Q: How does a small helical protein hold on to a site made largely of loops, where charged side chains sit among prolines and small hydrophobic patches? The target is an XdhC Rossmann domain-containing protein from Actinomycetes, and the binder has 70 residues.

Target: MTTGRRGRLAVMAASDHDPACDVAHGFSEAPPTERTLVAVFASPVAAHLLSYGADLRFRAVLVEPDPRRATEAGLDPAVEVVTSMPKLDTDTDVVVTDHHRDELGEVLRDALLHPARWIGVMGNPRHPGPHIEALAALGVPASEVERVHRPVGLNIGSRTPPEIAIATLAGLLADRNGRPGGFEF

Starting binder: GPSFAEIFYIYVDRFYDAIDAGDFRRARRAAERLYRYVDRNPESAIPYRSDFRQFRRNVRYYFLAAARRR

Co-folded model of the target and the binder:
Amino acid sequence: MTTGRRGRLAVMAASDHDPACDVAHGFSEAPPTERTLVAVFASPVAAHLLSYGADLRFRAVLVEPDPRRATEAGLDPAVEVVTSMPKLDTDTDVVVTDHHRDELGEVLRDALLHPARWIGVMGNPRHPGPHIEALAALGVPASEVERVHRPVGLNIGSRTPPEIAIATLAGLLADRNGRPGGFEF
Amino acid sequence: GPSFAEIFYIYVDRFYDAIDAGDFRRARRAAERLYRYVDRNPESAIPYRSDFRQFRRNVRYYFLAAARRR
């Protein structure tokens, strides 16, 4: 029964609008981002991470040297798949999702050649990261090795691949925005 | 003797074992020993600085959480 006639609404939307309110109500999408999310190595975590990243308007890229593994991952169609590290810029976050791969050192070394915003590798924080020895063996200086972040993501007790992906993206967003993350500061 | 990494992660592991057991005194001692070890070994610590920063952040979280439960 309440079909309000809002000629004023049309005028207000054109001249006195609140863009944040428009996005929240679905009247307008947020502007496209130049943010890029690179997952390295196909894995269940990588698949979830890239799918959620695409929903958040990241350009989602999988780097997987073995094309068979990329095919088997069941990736979101929006995900771009490449076999080697592409050019990375300062709007790119790189997340290595499998630290057991033989290619670990080489893919990280390749990423470190670029001014990527953030580079990290998943792993158990109770154990030394295998990337450190792998990079040292390739002659990468310790000051470049420390650019590789570990562990990755907010500490939310995540145990499943989708939970790990959520913790990772939340951590990356908090880091991009200069916020500590979580409910306490 | 043991490498920097072996000692670093012994203390990290002791910290989390103590947290899992609810033994915050033991957890604090492990964290403090790790801090001193890193402080005394600055060159060896360079490749582990990211791990160490995240560890310090987690230590603050657990001790803040313990204080609120009181």
């Amino acid at each position: 029964m309440t079909t309000g006639r809002r000629g004023r609404l049309a005028v207000m939307a054109a001249s006195d609008h609140d863009p944040a309110c428009d996005v929240a109500h679905g009247f307008s999408e947020a502007p496209p981002t130049e943010r890029t999310l690179v997952a390295v190595f196909a894995s269940p975590v990588a698949a979830h991470l890239l799918s959620y990243g695409a929903d958040l308007r990241f350009r989602a890229v999988l780097v997987e040297p073995d094309p068979r593994r990329a095919t088997e991952a069941g990736l979101d169609p929006a995900v771009e798949v490449v076999t080697s590290m592409p050019k990375l810029d300062t709007d790119t976050d790189v997340v290595v999702t499998d630290h057991h791969r033989d290619e670990l050192g080489e893919v990280l070394r390749d990423a470190l050649l670029h001014p990527a915003r953030w580079i990290g590798v998943m792993g158990n924080p109770r154990h030394p990261g295998p990337h450190i020895e792998a990079l040292a063996a390739l002659g990468v200086p310790a000051s470049e090795v420390e650019r590789v972040h570990r562990p990755v993501g907010l500490n939310i007790g995540s145990r499943t691949p989708p939970e790990i992906a959520i913790a990772t993206l939340a951590g990356l967003l908090a880091d991009r925005n200069g916020r500590p993350g979580g409910f306490e500061f | 003797g043991p490498s920097f990494a072996e000692i670093f992660y012994i203390y990290v592991d002791r910290f989390y074992d103590a947290i899992d057991a609810g033994d915050f005194r033991r957890a604090r001692r492990a964290a403090e020993r790790l801090y001193r070890y890193v402080d005394r070994n600055p060159e060896s610590a360079i490749p582990y600085r990211s791990d160490f920063r995240q560890f310090r952040r987690n230590v603050r979280y657990y001790f803040l959480a313990a204080a609120r439960r009181r």

A: It has to pair charges while covering nonpolar surface. The binder's first helix lies against the target loop from Arg126 to Pro128. Its third helix meets helical residues Ile132, Ala142, Val145 and Glu146, and the loop from His149 to Pro151. Every structure and binding outcome here is computed, not measured.

Q: Binder Tyr9, in the first helix, rests on target Arg126, His127 and Pro128 and hydrogen-bonds to Arg150. What does Tyr9 to Trp do?

A: The mutant ranks lower than the start, with no reliable placement on the target. Trp lacks the tyrosine hydroxyl, which may matter in this particular sequence.

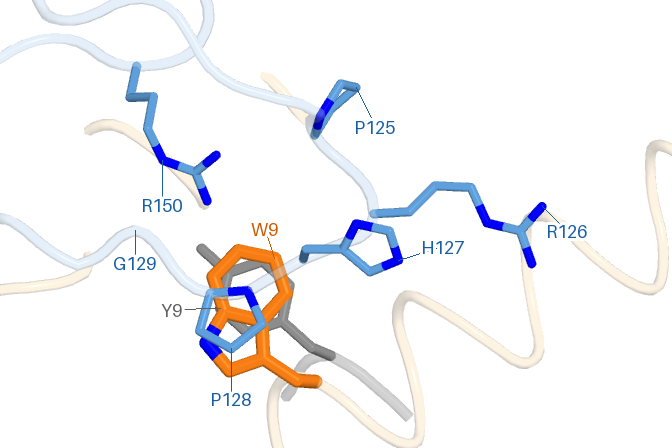
Binder Tyr9 to Trp near Arg126, His127, Pro128 and Arg150, with the old side chain gray, the new one orange and target residues blue. The close-ups each come from a single predicted structure, whose polar contacts are dashed; only those that persist from model to model count as bonds in the text.

Q: And Tyr9 to Arg, against that same loop?

A: It ranks far lower, and its position is uncertain. Arg probably suffers from trading a flat ring for a positive charge near two target arginines.

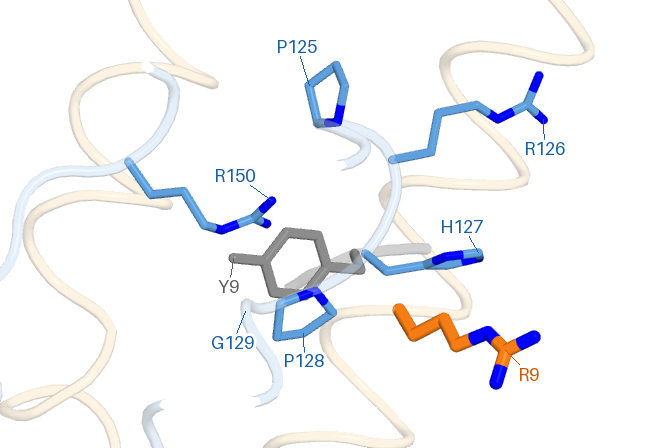
Tyr9 to Arg, with target Arg126, His127, Pro128 and Arg150.

Q: Binder Tyr62, late in the third helix, grazes target Asn155. What about Tyr62 to Thr?

A: The change is predicted to be tolerated, with no real gain, so the start remains the best design so far. Thr makes no lasting contact, suggesting that the ring contributes little.

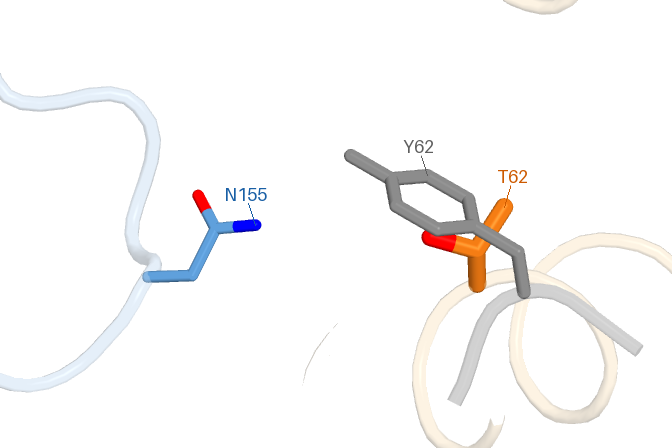
Tyr62 to Thr, with target Asn155.

Q: Binder Tyr16 lies against target Arg126, and binder Asp51 forms a salt bridge with Arg150. What happens with Tyr16 to Asp plus Asp51 to Arg?

A: The pair comes out behind in the prediction, without a dependable pose. Losing the ring could hurt, as could facing Arg150 with a like charge, but the effects cannot be separated.

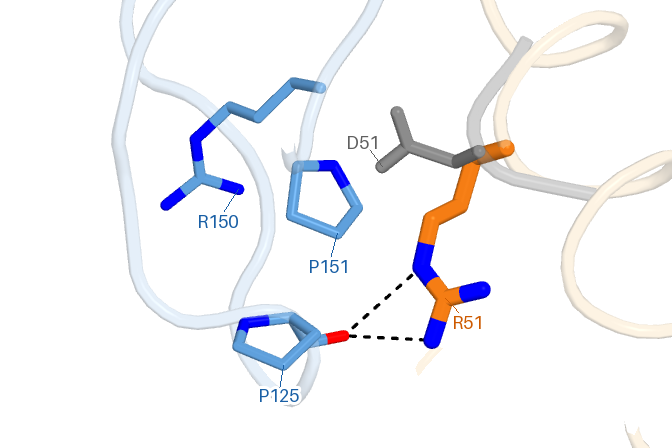
Asp51 to Arg, with target Pro125, Arg150 and Pro151.

Q: Binder Pro47, near the start of the third helix, sits on target Ala142 and Val145. How does Pro47 to Ile fare?

A: It is less likely to bind, by the model, and no clear arrangement emerges. Ile is also nonpolar, so proline's compact shape or backbone restraint may be what suits this patch.

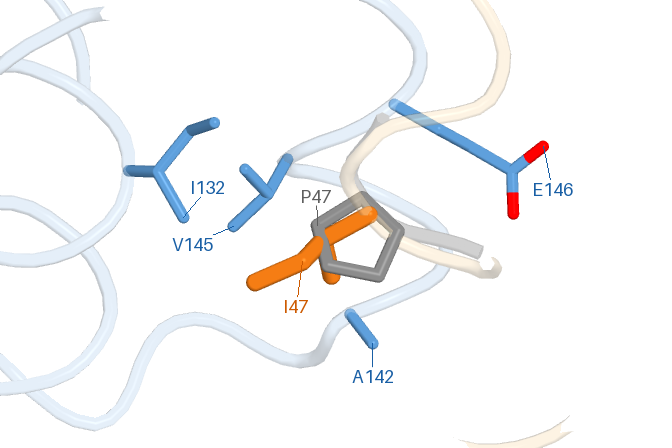
Pro47 to Ile, with target Ile132, Ala142, Val145 and Glu146.

Q: A turn along, binder Ser50 hydrogen-bonds to target His149 and the backbone of Arg150. What comes of Ser50 to Pro?

A: This is predicted to stabilize the complex, and the mutant becomes the best design so far. Pro50 nestles against Glu146, Val148 and His149. Binder Ile46 gains contact with Glu146, while binder Arg49 stops packing there. A rigid ring fitted to the surface apparently outweighs the hydrogen bonds, which must compete with water.

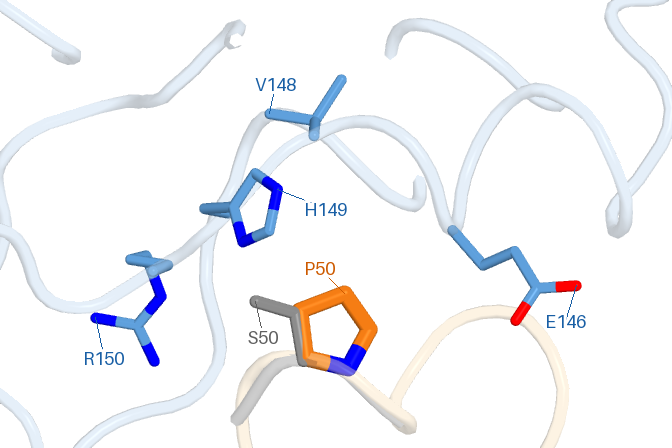
Ser50 to Pro, with target Glu146, Val148, His149 and Arg150.

Q: With that proline against target Glu146, Val148 and His149, what does Pro50 to Arg do?

A: The mutant falls far behind in the prediction and has no trustworthy pose. Arg could in principle pair with Glu146, but a long, charged chain seems ill suited to a spot that takes compact Ser or Pro.

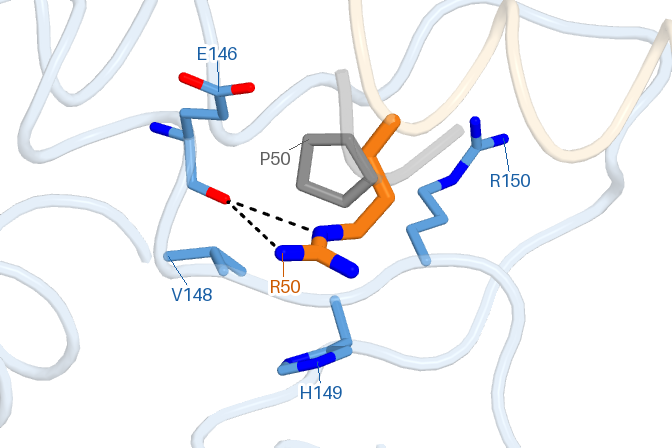
Pro50 to Arg, with target Glu146, Val148, His149 and Arg150.

Q: Binder Gln54 touches target Pro151, and Tyr9 still meets the Arg126 loop and Arg150. What if the Pro50 design gets both Tyr9 to Trp and Gln54 to Ala?

A: It ranks higher, and both changes are carried forward. Trp9 covers Arg126, His127 and Pro128 without the hydrogen bond to Arg150, and Ala54 still touches Pro151. Binder Asp13 and Asp17 lose their salt bridges to Arg126, and Asp13 also loses a backbone hydrogen bond with it.

Trp9 alone ranks lower in the starting sequence, so Pro50, Ala54 or both may let the larger ring settle. Alanine also favors helices, but neither new change can take the credit alone.

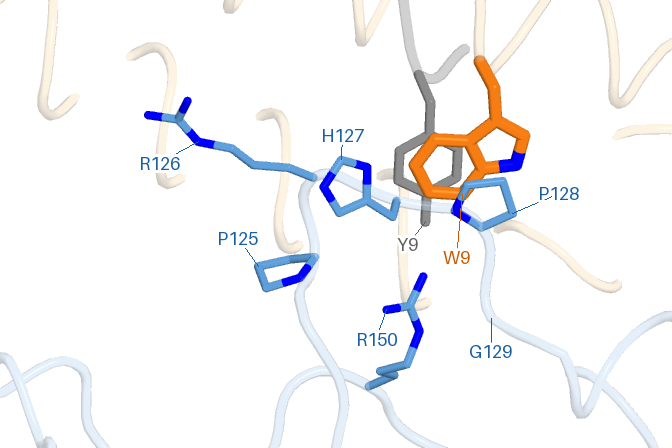
Tyr9 to Trp, with target Arg126, His127, Pro128 and Arg150.

Q: Binder Asp51, in the third helix, still pairs with target Arg150. What about Asp51 to Glu?

A: It is predicted to be very damaging, and the binder's placement becomes unclear. The charge is unchanged, so the extra methylene may misposition the carboxylate in this setting.

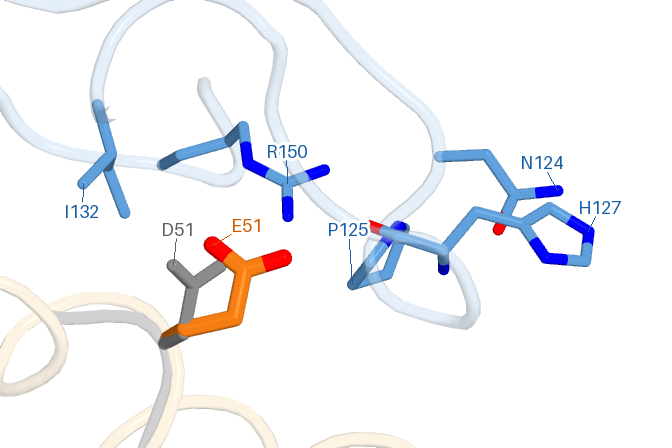
Asp51 to Glu laid onto the earlier design's pose, with target His127, Ile132 and Arg150.

Q: And Asp51 to Ala, at the same salt bridge?

A: That mutant is much less likely to bind, by the model, and again lacks a credible pose. Ala offers Arg150 no counter-charge, which plausibly explains the loss.

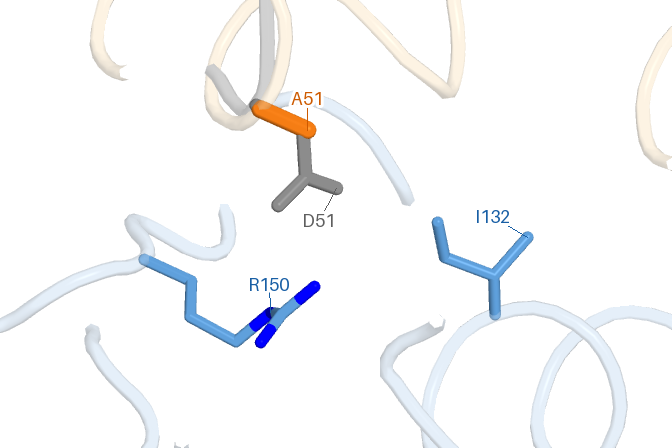
Asp51 to Ala laid onto the earlier design's pose, with target Ile132 and Arg150.

Q: Binder Asp13, in the first helix, now only brushes target Arg126. What does Asp13 to Gln do?

A: It is predicted to be advantageous and joins the best design so far. Gln13 has no persistent target contact, though binder Arg49 packs against Glu146 again. The contacts give no clear explanation; Gln may simply suit a helix better than an Asp that has lost its partner.

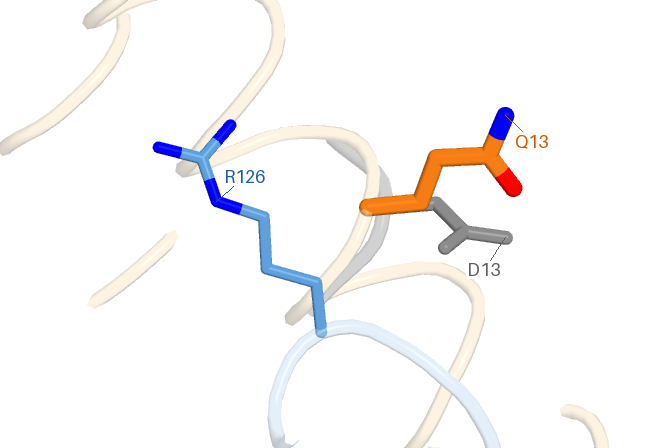
Asp13 to Gln, with target Arg126.

Q: With Gln13 in place, how does Asp51 to Glu fare opposite target Arg150?

A: It ranks far lower, with no settled pose. Gln13 evidently does not help accommodate the longer acid.

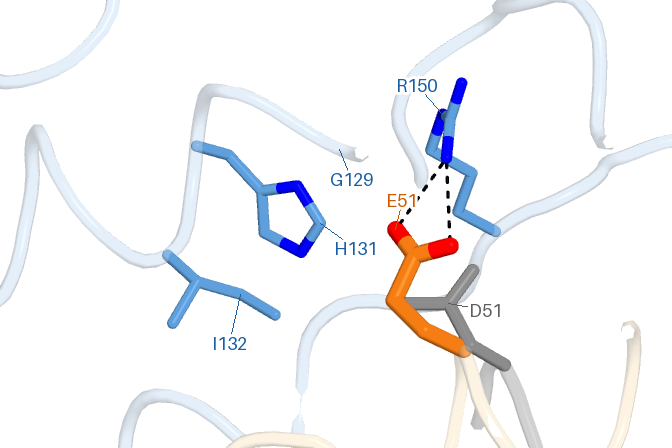
Asp51 to Glu, with target Gly129, His131, Ile132 and Arg150.

Q: Binder Ala21, in the first helix, has no regular target contact. What if Ala21 to Arg accompanies Asp51 to Glu at the Arg150 bridge?

A: Together they are predicted to destabilize the complex greatly, and the pose is unresolved. Glu51 alone also ranks far lower, so this says little about Arg21 except that it offers no rescue.

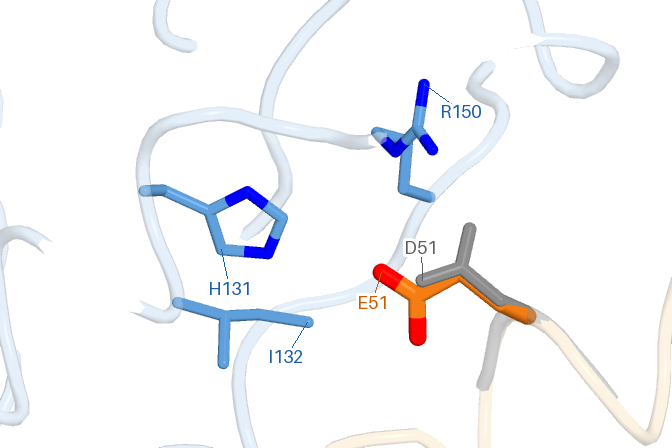
Asp51 to Glu laid onto the earlier design's pose, with target His131, Ile132 and Arg150.

Q: Binder Val12, in the first helix, leans on target Arg126. What about Val12 to Phe?

A: It comes out behind in the prediction. Phe12 still meets Arg126, and binder Tyr62 gains a hydrogen bond to that arginine, but Trp9 loses its contact there. The bulky ring may disturb how Arg126 lies against the helix.

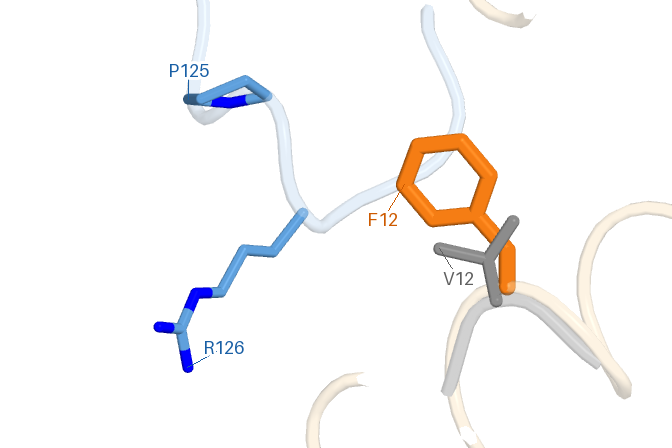
Val12 to Phe, with target Pro125 and Arg126.

Q: At those same Arg126 and Arg150 contacts, what happens with Val12 to Ile plus Asp51 to Glu?

A: The mutant ranks about level and is not kept. Ile12 only skims Pro125 and Arg126, while Glu51 lies against Arg150 and forms the salt bridge. Binder Pro50 regains contact with Val148 and His149, and binder Asn58 hydrogen-bonds to target Asn155.

Since Glu51 alone ranks far lower in this background, Ile12 appears to compensate, perhaps by shifting the binder enough to fit the longer acid.

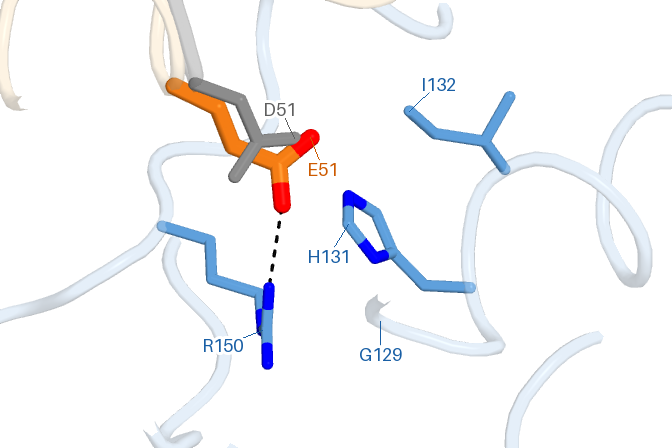
Asp51 to Glu, with target Gly129, His131, Ile132 and Arg150.

Q: Binder Tyr16 rests on target Arg126, while binder Arg57, in the third helix, has no stable target contact. What do Tyr16 to Val and Arg57 to Leu do together?

A: They are predicted to be highly damaging. Val16 still touches Arg126, Leu57 stays clear of the target, and Arg49 no longer packs on Glu146. An aromatic face can attract arginine's positive charge as Val cannot, but Leu57 might also be responsible, by exposing a hydrophobic side chain.

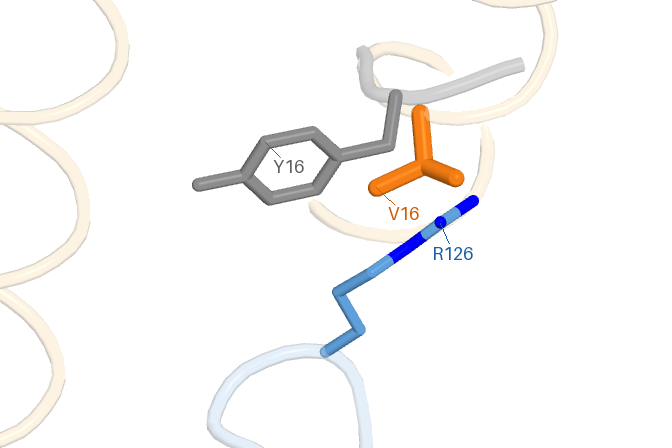
Tyr16 to Val, with target Arg126.

Q: Binder Tyr62 now makes glancing contact with target Arg126. What about Tyr62 to Leu?

A: The ranking is essentially unchanged, and Tyr stays. Like Thr earlier, Leu has no lasting target contact, which fits a position at the interface's edge.

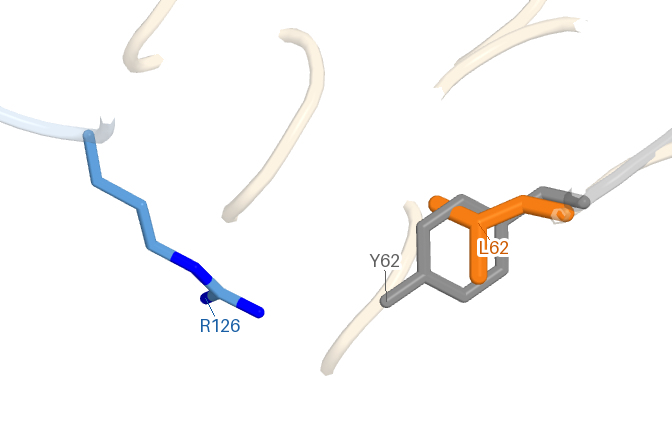
Tyr62 to Leu, with target Arg126.

Q: Binder Tyr48, in the third helix, lies on target Ile132. What does Tyr48 to Phe do?

A: It is predicted to be tolerated but no better, so it is not adopted. Phe48 keeps the Ile132 contact, though Arg49 loses its packing on Glu146. The ring seems sufficient without the hydroxyl.

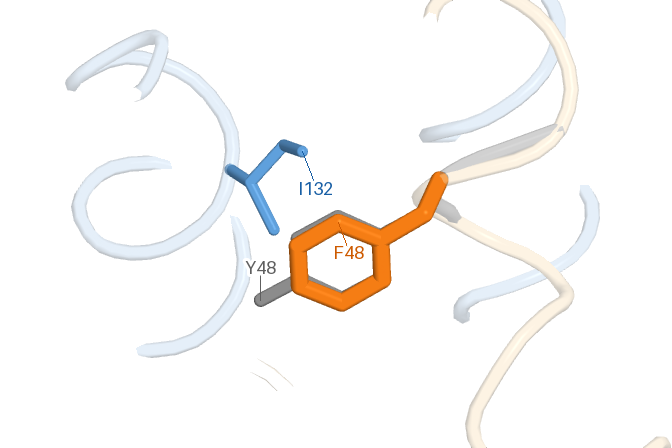
Tyr48 to Phe, with target Ile132.

Q: Which design is best overall?

A: The one carrying Trp9, Gln13, Pro50 and Ala54. It ranks far higher than the start, and its interface is predicted with confidence.

Final binder: GPSFAEIFWIYVQRFYDAIDAGDFRRARRAAERLYRYVDRNPESAIPYRPDFRAFRRNVRYYFLAAARRR

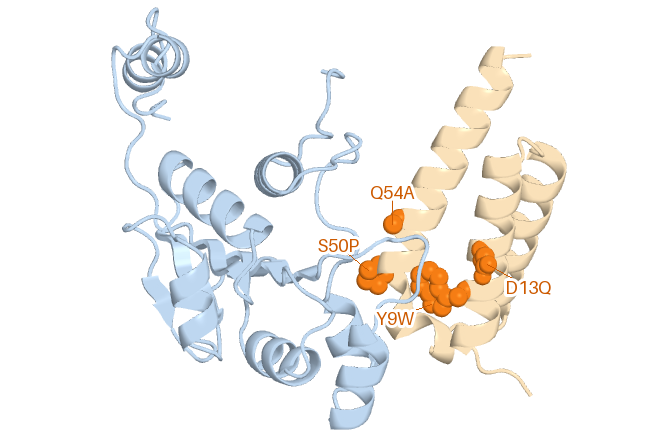
The whole final complex, with the target pale blue, the binder pale orange and side chains that differ from the start as orange spheres.

Q: What does this target want from a binder?

A: On the first helix, the predictions favor surrounding target Arg126 with an aromatic residue at binder position 9, a modest branched one at 12, Tyr16 and a salt bridge from Asp20. Trp9 is favored only alongside Pro50 and Ala54, and the case for Tyr16 rests on paired changes. Gln is preferred to Asp at 13 once that salt bridge is gone.

On the third helix, they favor compact prolines at 47 and 50 against the target's Ile132 to Glu146 surface, and Tyr or Phe at 48 on Ile132. Binder Ile46 covers Ala142 and Glu146, Arg49 pairs with Glu146, and Ala54 meets Pro151, though none of these is changed alone. Position 51 calls for an acid facing Arg150, preferably Asp, since Glu holds level only with Ile12. Position 62 appears permissive.

The predictions argue against Arg at 9 or 50, Phe at 12, Ile at 47 and removing the negative charge at 51.